The target is a heavy metal transport/detoxification protein from Actinomycetes.

Target sequence: MTQPSDVSRNLPMASNDTGPAESPADPGAPVTGTYAVDGMTCGHCAHAVTQELSAVAGVRDVQVDLVAGGTSTVTVVSDAPLDEAAVTAALEEAGDYTLV

Starting antibody Fv, with heavy (H:) and light (L:) chains each numbered sequentially: VH: QVQLVQSGAEVKKPGASVKVSCKASGYSHENNGISWVRQAPGQGIEWMGWIGLISGETNYAQKVQGRVTMTTDRSTSTAYMDLRSLRSDDTAVYYCARAHLDYEDDGVPRVSLTVWGQGTTVTVSS VL: DVVMTQSPLSLPVTLGQPASISCRSSQSLLDSDGHNFLNWFQQRPGQSPRRLIYKASNRRSGVPDRFSGSGSGTDFTLKISRVEAEDVGFYYCMQNIQLPLTFGGGTKVEIK

Predicted complex (target, then binder):
């Protein structure tokens, strides 16, 4: 029994004592976007995409799951949902890559 | 946003050389290059070659092979095209264009051209 | 080398009317991944070229939606749905399936 608690007491738990779970509507919570991208062929492509998307305002993290010759998955964590036009512009700066 | 600013117009005699500069503003990636093209008065567009901005790797069009040297200076983000043994039919507007170099299997990359410089007029006359 | 052939060479158009430009290549521009390596550039009078379309049909950001590209393999088309005064100039197709990069001969669009 580890008693990390506490709970306080009976706090009826509308909130928790280690800090409430972030409300889904919390305006400060980051959001995650997932994008299917055609045209990437190698690690240079993945690095360029990562750098350009990281420069978009509000972006916190970018991950590229590269599938050379196929459809790659780009995951972006940001302060707020990104405008698709901003994502498209960043991809075009990185190379001839397209959202599918 | 990348912008490309080229050096000014040149007037040369046959047999001379010309070196055109192309300064890129903004961020460079490993897959970035500069491609050089030219457009003679009233003519179409002819590709001359490309250079990788970070790697310095070059590929020259056969028509200018042996007369052209492309170089980069990474400290100033500037590419250069040096064309030697000028002839009157080298009279043209010379453009640099940002190139994306897409390597599939460590071979010759696929090259796309995106943003173009303002052009440099080179006139070769006797 | 891949030979690129454009038609027409001159295209007078009435303002507000459509324009259509053809580009044909001497070999297929379609790669094994299903992409067509064909580009369209616009060169306004006295200006450098700018890219309109890449991979045959993808409009670059900032290019008006009255421009569209279509086609596959060896036969490609650029359409302007309603020509505006600012659309005057030369249009070029370019293949980038292989080196050397090669361009069509150009099409002059002008208002009649």
């Amino acid at each position: 029994m580890t008693q990390p608690s506490d709970v306080s007491r009976n706090l009826p738990m509308a909130s928790n004592d280690t800090g409430p779970a972030e409300s889904p509507a919390d305006p400060g919570a980051p959001v995650t976007g997932t994008y299917a991208v055609d045209g990437m062929t190698c690690g240079h492509c993945a690095h360029a995409v990562t750098q350009e998307l990281s420069a978009v305002a509000g972006v916190r993290d970018v991950q590229v799951d590269l599938v050379a010759g196929g459809t790659s998955t780009v995951t972006v964590v940001s302060d707020a949902p990104l405008d698709e036009a901003a994502v498209t512009a960043a991809l075009e700066e990185a190379g001839d890559y397209t959202l599918v | 946003q990348v912008q490309l600013v080229q050096s000014g117009a040149e007037v040369k005699k046959p047999g001379a050389s010309v070196k055109v500069s192309c300064k890129a503003s903004g961020y460079s990636h490993e897959n970035n290059g500069i491609s050089w093209v030219r457009q003679a008065p009233g003519q179409g567009i002819e590709w001359m070659g490309w250079i990788g901005l970070i790697s310095g790797e070059t590929n020259y069009a056969q028509k200018v092979q042996g007369r052209v040297t492309m170089t980069t200076d990474r400290s100033t983000s500037t590419a250069y095209m040096d064309l030697r043994s000028l002839r009157s039919d080298d009279t043209a507007v010379y453009y640099c264009a940002r190139a994306h170099l897409d390597y599939e299997d460590d071979g010759v990359p696929r090259v796309s051209l995106t943003v173009w410089g303002q052009g440099t007029t080179v006139t070769v006359s006797s | 080398d891949v030979v690129m052939t454009q038609s027409p060479l001159s295209l007078p158009v009435t303002l507000g009317q459509p324009a259509s430009i053809s580009c044909r290549s001497s070999q297929s521009l379609l790669d094994s991944d299903g992409h067509n390596f064909l580009n369209w550039f616009q060169q306004r009078p006295g200006q450098s070229p700018r890219r309109l379309i890449y991979k045959a049909s993808n409009r670059r950001s900032g290019v008006p939606d009255r421009f569209s590209g279509s086609g596959s393999g060896t036969d490609f088309t650029l359409k302007i749905s309603r020509v505006e005064a600012e659309d005057v100039g030369f249009y070029y197709c370019m293949q980038n399936i292989q080196l050397p990069l090669t361009f069509g001969g150009g099409t002059k669009v002008e208002i009649k």

Every structure and binding effect here is a computed prediction, presumably a reasonable guess but never a measurement.

## Mutant 1

In CDR-H3, H:Arg98 grazes the target's Glu93 and H:Ser112 grazes its Asp96. Is H:R98S + H:S112I expected to enhance or reduce affinity relative to the parent sequence, the best design so far?

It is expected to reduce it sharply. H:Ser98 makes no lasting contact, and H:Ile112 packs on target Gly95 and Asp96, while H:His100 loses Gly95 and H:Glu30 loses His44. Removing a positive charge and adding greasy bulk probably both suit this acidic patch poorly.

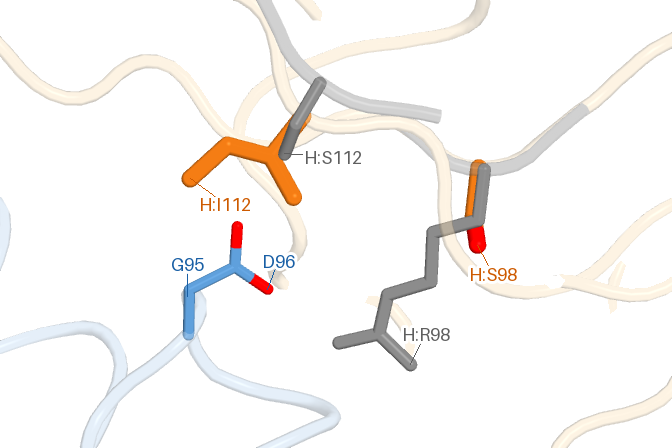
H:S112I and H:R98S near target Gly95 and Asp96, with old side chains in gray overlaid on the new pose, new ones in orange and target residues in blue. These views use one predicted model apiece and draw its polar contacts as dashes; a bond that most other predictions lack is treated as absent in the text.

## Mutant 2

H:His100 hydrogen-bonds to the target's Glu93 backbone and packs on Ala94 and Gly95. The H:Tyr103 backbone bonds to target Thr41, and L:Arg59 brushes Glu92. Is predicted binding preserved, improved or reduced following H:H100P + H:Y103R + L:R59H?

It is greatly reduced, and no reliable pose emerges. Proline cannot donate a hydrogen bond and may distort CDR-H3, though the other mutations could be responsible.

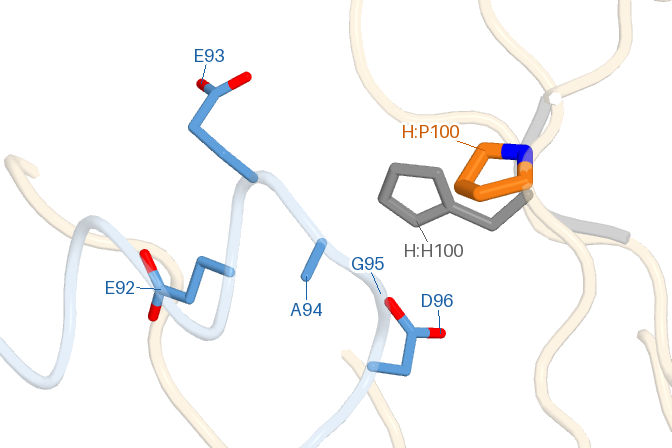
H:H100P overlaid on the parent pose, beside target Glu92 through Asp96.

## Mutant 3

H:Tyr27 packs against and hydrogen-bonds to target Gln51. In CDR-L2, L:Lys55 bonds to the target's Asp96 backbone and L:Asn58 skims Thr98. What is the predicted effect of H:Y27W + L:K55A + L:N58T?

Negative, and strongly so. H:Trp27 and L:Ala55 have no stable contacts, while L:Thr58 still skims Thr98. The lost hydrogen bonds, and the lost positive charge near Asp96, are the likely costs.

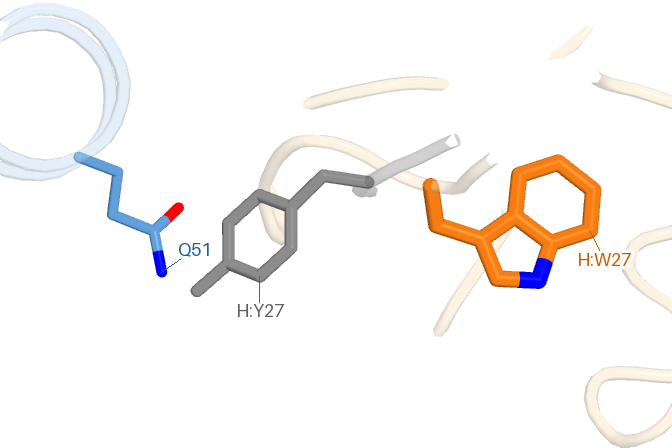
H:Y27W beside target Gln51.

## Mutant 4

H:Glu104 rests on target Thr41, L:Asp33 rests on Gly69, and L:Leu99 has no regular contact. Is H:E104D + L:D33N + L:L99E bad news for predicted binding?

No, it is good news: predicted binding rises, and this becomes the parent sequence. H:Asp104 only grazes Thr41, L:Asn33 keeps Gly69, and L:Glu99 stays clear. Nearby, H:Asp102 gains packing on target Tyr97. Neutralizing L:33 may help against an acidic target, but no mutation is tested alone.

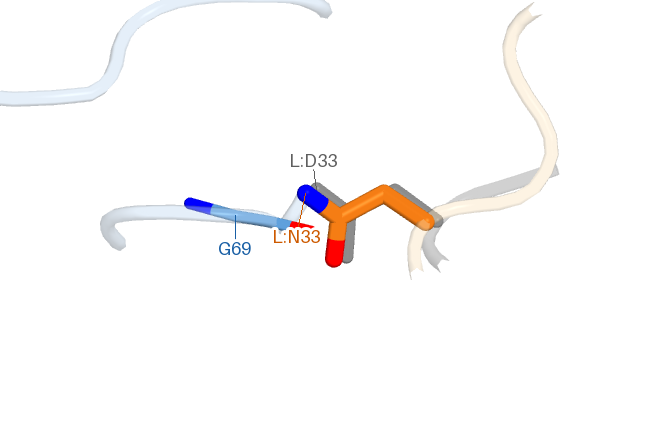
L:D33N beside target Gly69.

## Mutant 5

H:Glu30 in CDR-H1 packs on target His44, while H:Ile54 and L:Phe37 make no consistent contact. Does H:E30P + H:I54Y + L:F37L impair predicted binding?

No, it is left about intact, and the parent sequence stays. H:Pro30 packs on target His44 and His47, and the other new residues remain unengaged. H:Asp102 gains target Cys45 as L:Asn58 loses Thr98. Packing on His44 apparently does not require an acid.

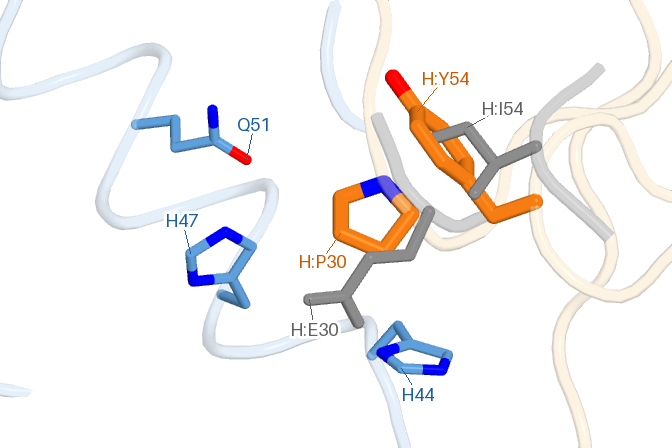
H:E30P and H:I54Y near target His44, His47 and Gln51.

## Mutant 6

Framework residue L:Tyr54 hydrogen-bonds to target Glu92 and lies against Glu92, Asp96 and Thr98. L:Arg59 brushes Glu92, and the H:Tyr103 backbone holds Thr41. Is H:Y103V + L:Y54D + L:R59V expected to enhance or reduce affinity?

A large reduction is expected, with no dependable pose. Adding an acid and removing an arginine beside the target's carboxylates plausibly causes repulsion, although the CDR-H3 mutation may also matter.

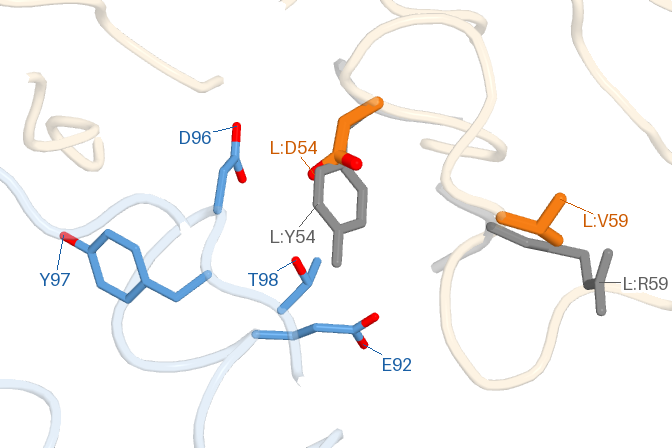
L:Y54D and L:R59V overlaid on the parent pose, near target Glu92, Asp96 and Thr98.

## Mutant 7

L:Asn33 packs on target Gly69, and L:Tyr54 spans Glu92, Asp96 and Thr98. Is predicted binding preserved, improved or reduced following L:N33D + L:Y54N?

It is reduced. L:Asp33 hardly reaches Gly69, and L:Asn54 has only a hydrogen bond to Asp96. L:Arg60 gains packing on target Glu92, while H:Asp102 moves from Tyr97 to Thr41. The restored acid may hurt, as may losing an aromatic ring with no other to replace it.

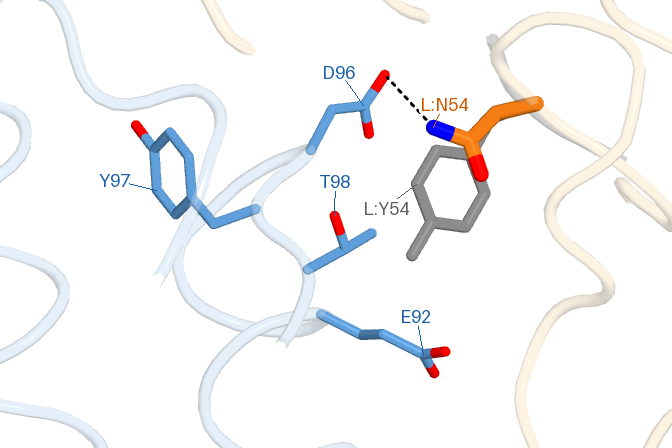
L:Y54N near target Glu92, Asp96 and Thr98.

## Mutant 8

H:Asp102 packs on and hydrogen-bonds to target Tyr97. H:Ser112 grazes Asp96, and L:Lys55 bonds to that residue's backbone. What is the predicted effect of H:D102E + H:S112L + L:K55R?

Negative, by a wide margin. H:Glu102 still packs on Tyr97 but loses the bond and brings its charge close to Asp96. H:Leu112 presses on Gly95 and Asp96, and L:Arg55 loses the backbone bond. L:His35 also drops its bond to target Asp38. Repulsion and crowding around Asp96 are plausible causes.

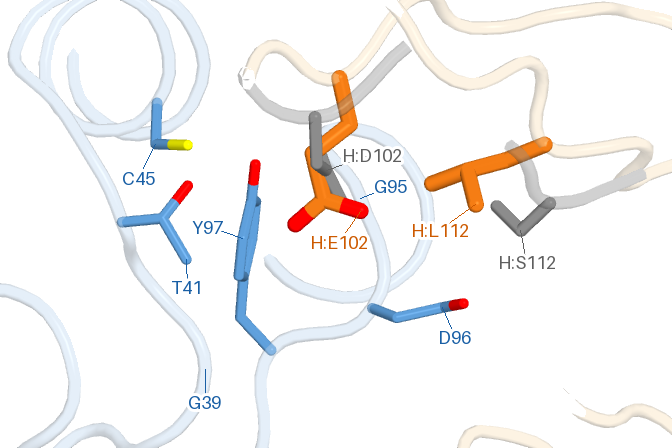
H:D102E and H:S112L near target Gly95, Asp96 and Tyr97.

## Mutant 9

H:Ser112 sits lightly against target Asp96, and L:Ile97 has no lasting contact. Does H:S112R + L:I97L spell trouble for predicted binding?

Yes, predicted binding suffers. H:Arg112 forms a salt bridge with Asp96 and bonds to the target backbone at Glu92, Glu93 and Ala94, while L:Leu97 stays unengaged. But the pose shifts: H:His29 loses target Ala48, H:Glu30 loses His44, and H:His100 loses Gly95. Those last losses also accompanied H:Ile112, suggesting that bulk here displaces neighbors even when its charge fits.

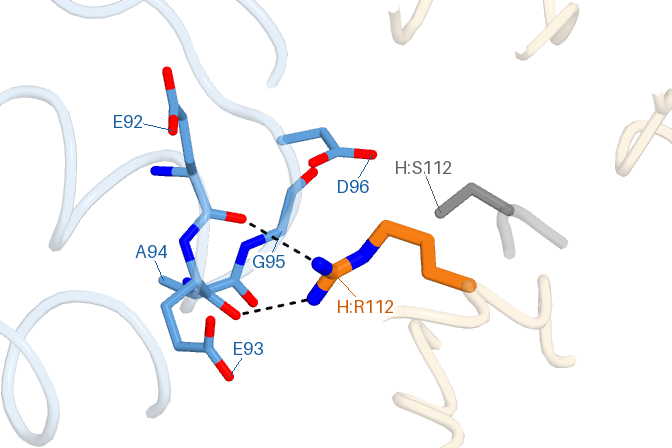
H:S112R beside target Glu92 through Asp96.

## Mutant 10

The H:Tyr103 backbone bonds to target Thr41, L:Tyr54 covers Glu92, Asp96 and Thr98, and L:Arg59 borders Glu92. Does H:Y103N + L:Y54M + L:R59M impair predicted binding?

Yes, severely, and the pose cannot be placed with confidence. No acid is added this time, so an introduced negative charge cannot be the cause. Mutants 2, 6 and 10 all replace both H:Tyr103 and L:Arg59, making either a suspect.

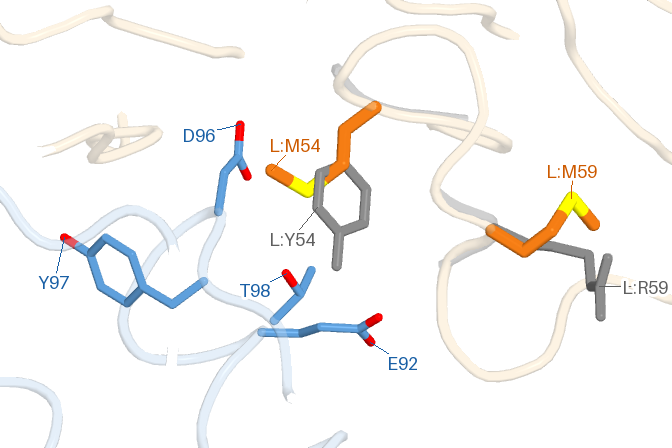
L:Y54M and L:R59M overlaid on the parent pose, near target Glu92, Asp96 and Thr98.

## Mutant 11

H:Asn31 lightly touches target His44, Cys45, Ala48, Ala94 and Tyr97, while H:Asp102 packs on and bonds to Tyr97. Is H:N31Q + H:D102E expected to enhance or reduce affinity?

It is expected to reduce it. H:Gln31 packs on His44 and Cys45 and bonds to Tyr97 and the Cys45 and Ala94 backbones. However, H:Glu102 again lacks the Tyr97 bond, H:His29 loses its bond to target Gln51, and L:Tyr54 lets go of Glu92. The longer side chains seem to gain locally at the wider interface's expense.

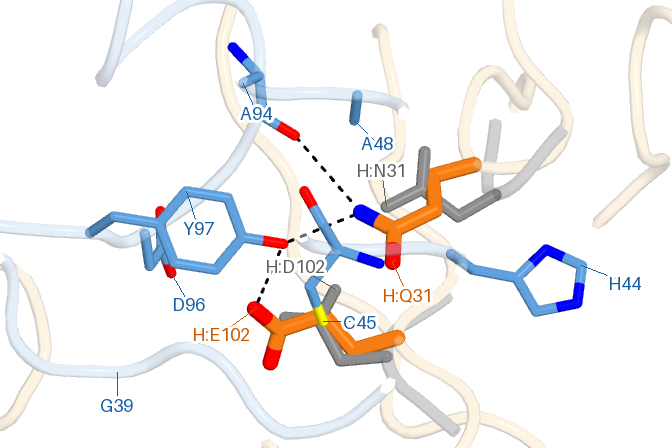
H:N31Q and H:D102E near target His44, Cys45, Ala94 and Tyr97.

## Mutant 12

H:Tyr27 packs on target Gln51, and L:Asn33 on Gly69. Is predicted binding preserved, improved or reduced following H:Y27S + L:N33P?

It is reduced. H:Ser27 finds a hydrogen bond to target Glu52, but L:Pro33 only skims Gly69. H:His29 loses its Gln51 bond and H:Asp102 leaves Tyr97. Mutant 7 also lost that Tyr97 contact, hinting that L:Asn33 helps seat the binder.

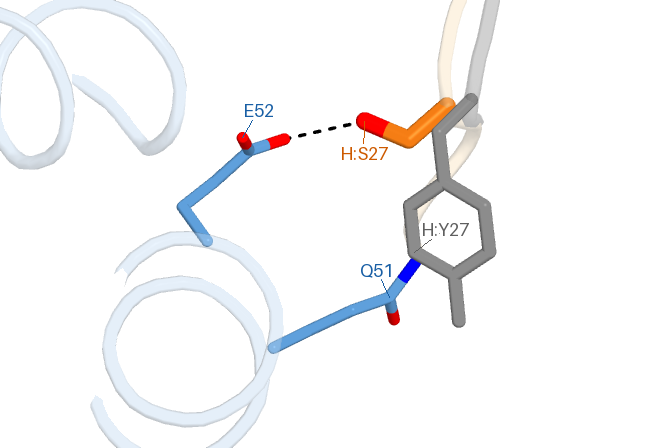
H:Y27S beside target Gln51 and Glu52.

## Mutant 13

H:Ser28 has no regular contact, L:Tyr54 lies across target Glu92, Asp96 and Thr98, and L:Arg60 just reaches Glu92 and Glu93. What is the predicted effect of H:S28I + L:Y54N + L:R60Y?

Positive, and this becomes the parent sequence. H:Ile28 stays unengaged, L:Asn54 packs on Asp96, and L:Tyr60 packs on Glu92 and Asp96 while hydrogen-bonding to Asp96. The new tyrosine appears to take over the old one's job. That could explain the contrast with mutant 7, which lacked this replacement and also carried L:Asp33.

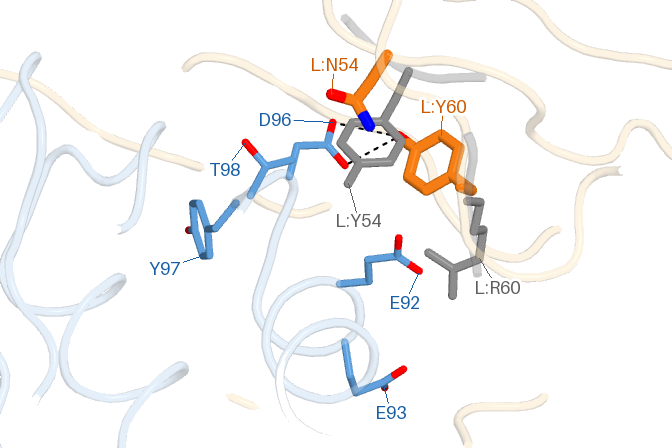
L:Y54N and L:R60Y near target Glu92, Asp96 and Thr98.

## Mutant 14

H:Asp102 now packs on target Cys45 and bonds to Tyr97, while H:Thr114 makes no stable contact. Is H:D102Y + H:T114S bad news for predicted binding?

No, predicted binding rises, and this becomes the parent sequence. H:Tyr102 packs on Tyr97 and bonds to the target's Asp96 backbone, while H:Ser114 stays clear. H:Asn31 gains packing on target His44, L:Asn33 bonds to the Gly69 backbone, and H:His100 moves its backbone bond from Glu93 to Ala94. Tyrosine probably supplies reach without glutamate's repulsive charge, though H:T114S may contribute.

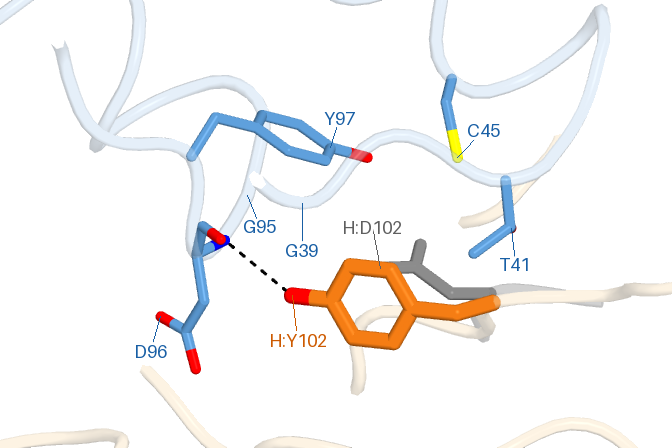
H:D102Y near target Cys45, Asp96 and Tyr97.

## Mutant 15

H:Tyr27 packs on and bonds to target Gln51, and H:Tyr103 holds Thr41 through its backbone. Does H:Y27S + H:Y103Q impair predicted binding?

No, it is essentially unchanged, and the parent sequence stays. H:Ser27 grazes target Glu52 and Glu93, and H:Gln103 keeps the Thr41 bond, which needs no particular side chain. H:Tyr102 trades target Asp96 and Tyr97 for Cys45, and H:Asp105 gains Ala68. Both replaced rings seem dispensable here, shifting suspicion toward L:N33P in mutant 12 and L:Arg59's replacement in mutants 2, 6 and 10.

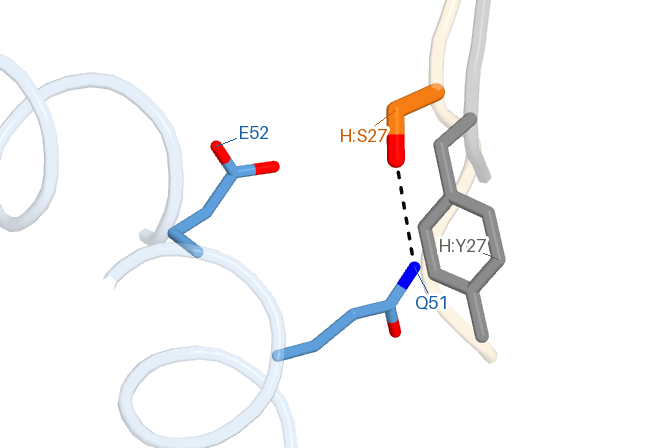
H:Y27S beside target Gln51 and Glu52.

## The resulting design

Mutant 14 is the best overall, with a confidently modelled interface and predicted binding far better than the start. It carries H:S28I + H:D102Y + H:E104D + H:T114S + L:D33N + L:Y54N + L:R60Y + L:L99E.

Final sequence: VH: QVQLVQSGAEVKKPGASVKVSCKASGYIHENNGISWVRQAPGQGIEWMGWIGLISGETNYAQKVQGRVTMTTDRSTSTAYMDLRSLRSDDTAVYYCARAHLYYDDDGVPRVSLSVWGQGTTVTVSS VL: DVVMTQSPLSLPVTLGQPASISCRSSQSLLDSNGHNFLNWFQQRPGQSPRRLINKASNRYSGVPDRFSGSGSGTDFTLKISRVEAEDVGFYYCMQNIQEPLTFGGGTKVEIK

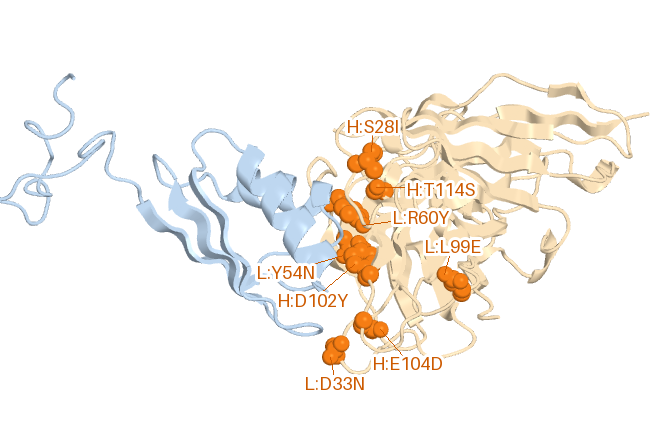
The final complex, with the target pale blue, the binder pale orange and side chains that differ from the start as orange spheres.

The predictions center on the target's acidic stretch from Glu92 to Thr98. They favor tyrosines that both pack and hydrogen-bond, at H:102 and at L:60, the latter alongside a smaller L:Asn54. Around them, they favor keeping H:Arg98 for a salt bridge to Glu93, H:His100 and L:Lys55 for bonds to the target backbone, and small polar serines at H:112 and L:61 for Asp96 and Glu92. L:Arg59 looks worth keeping despite its faint contact.

Elsewhere, the predictions favor neutral L:Asn33 at target Gly69, and the design retains L:His35 at Asp38 and H:His29 against Ala48, Gln51 and Glu52. H:27, H:30 and H:103 accept at least some substitution.

They disfavor bulk at H:112, acids reaching toward Asp96, and new contacts gained by unseating existing ones. Because every mutant combines mutations, each single-position preference remains an inference.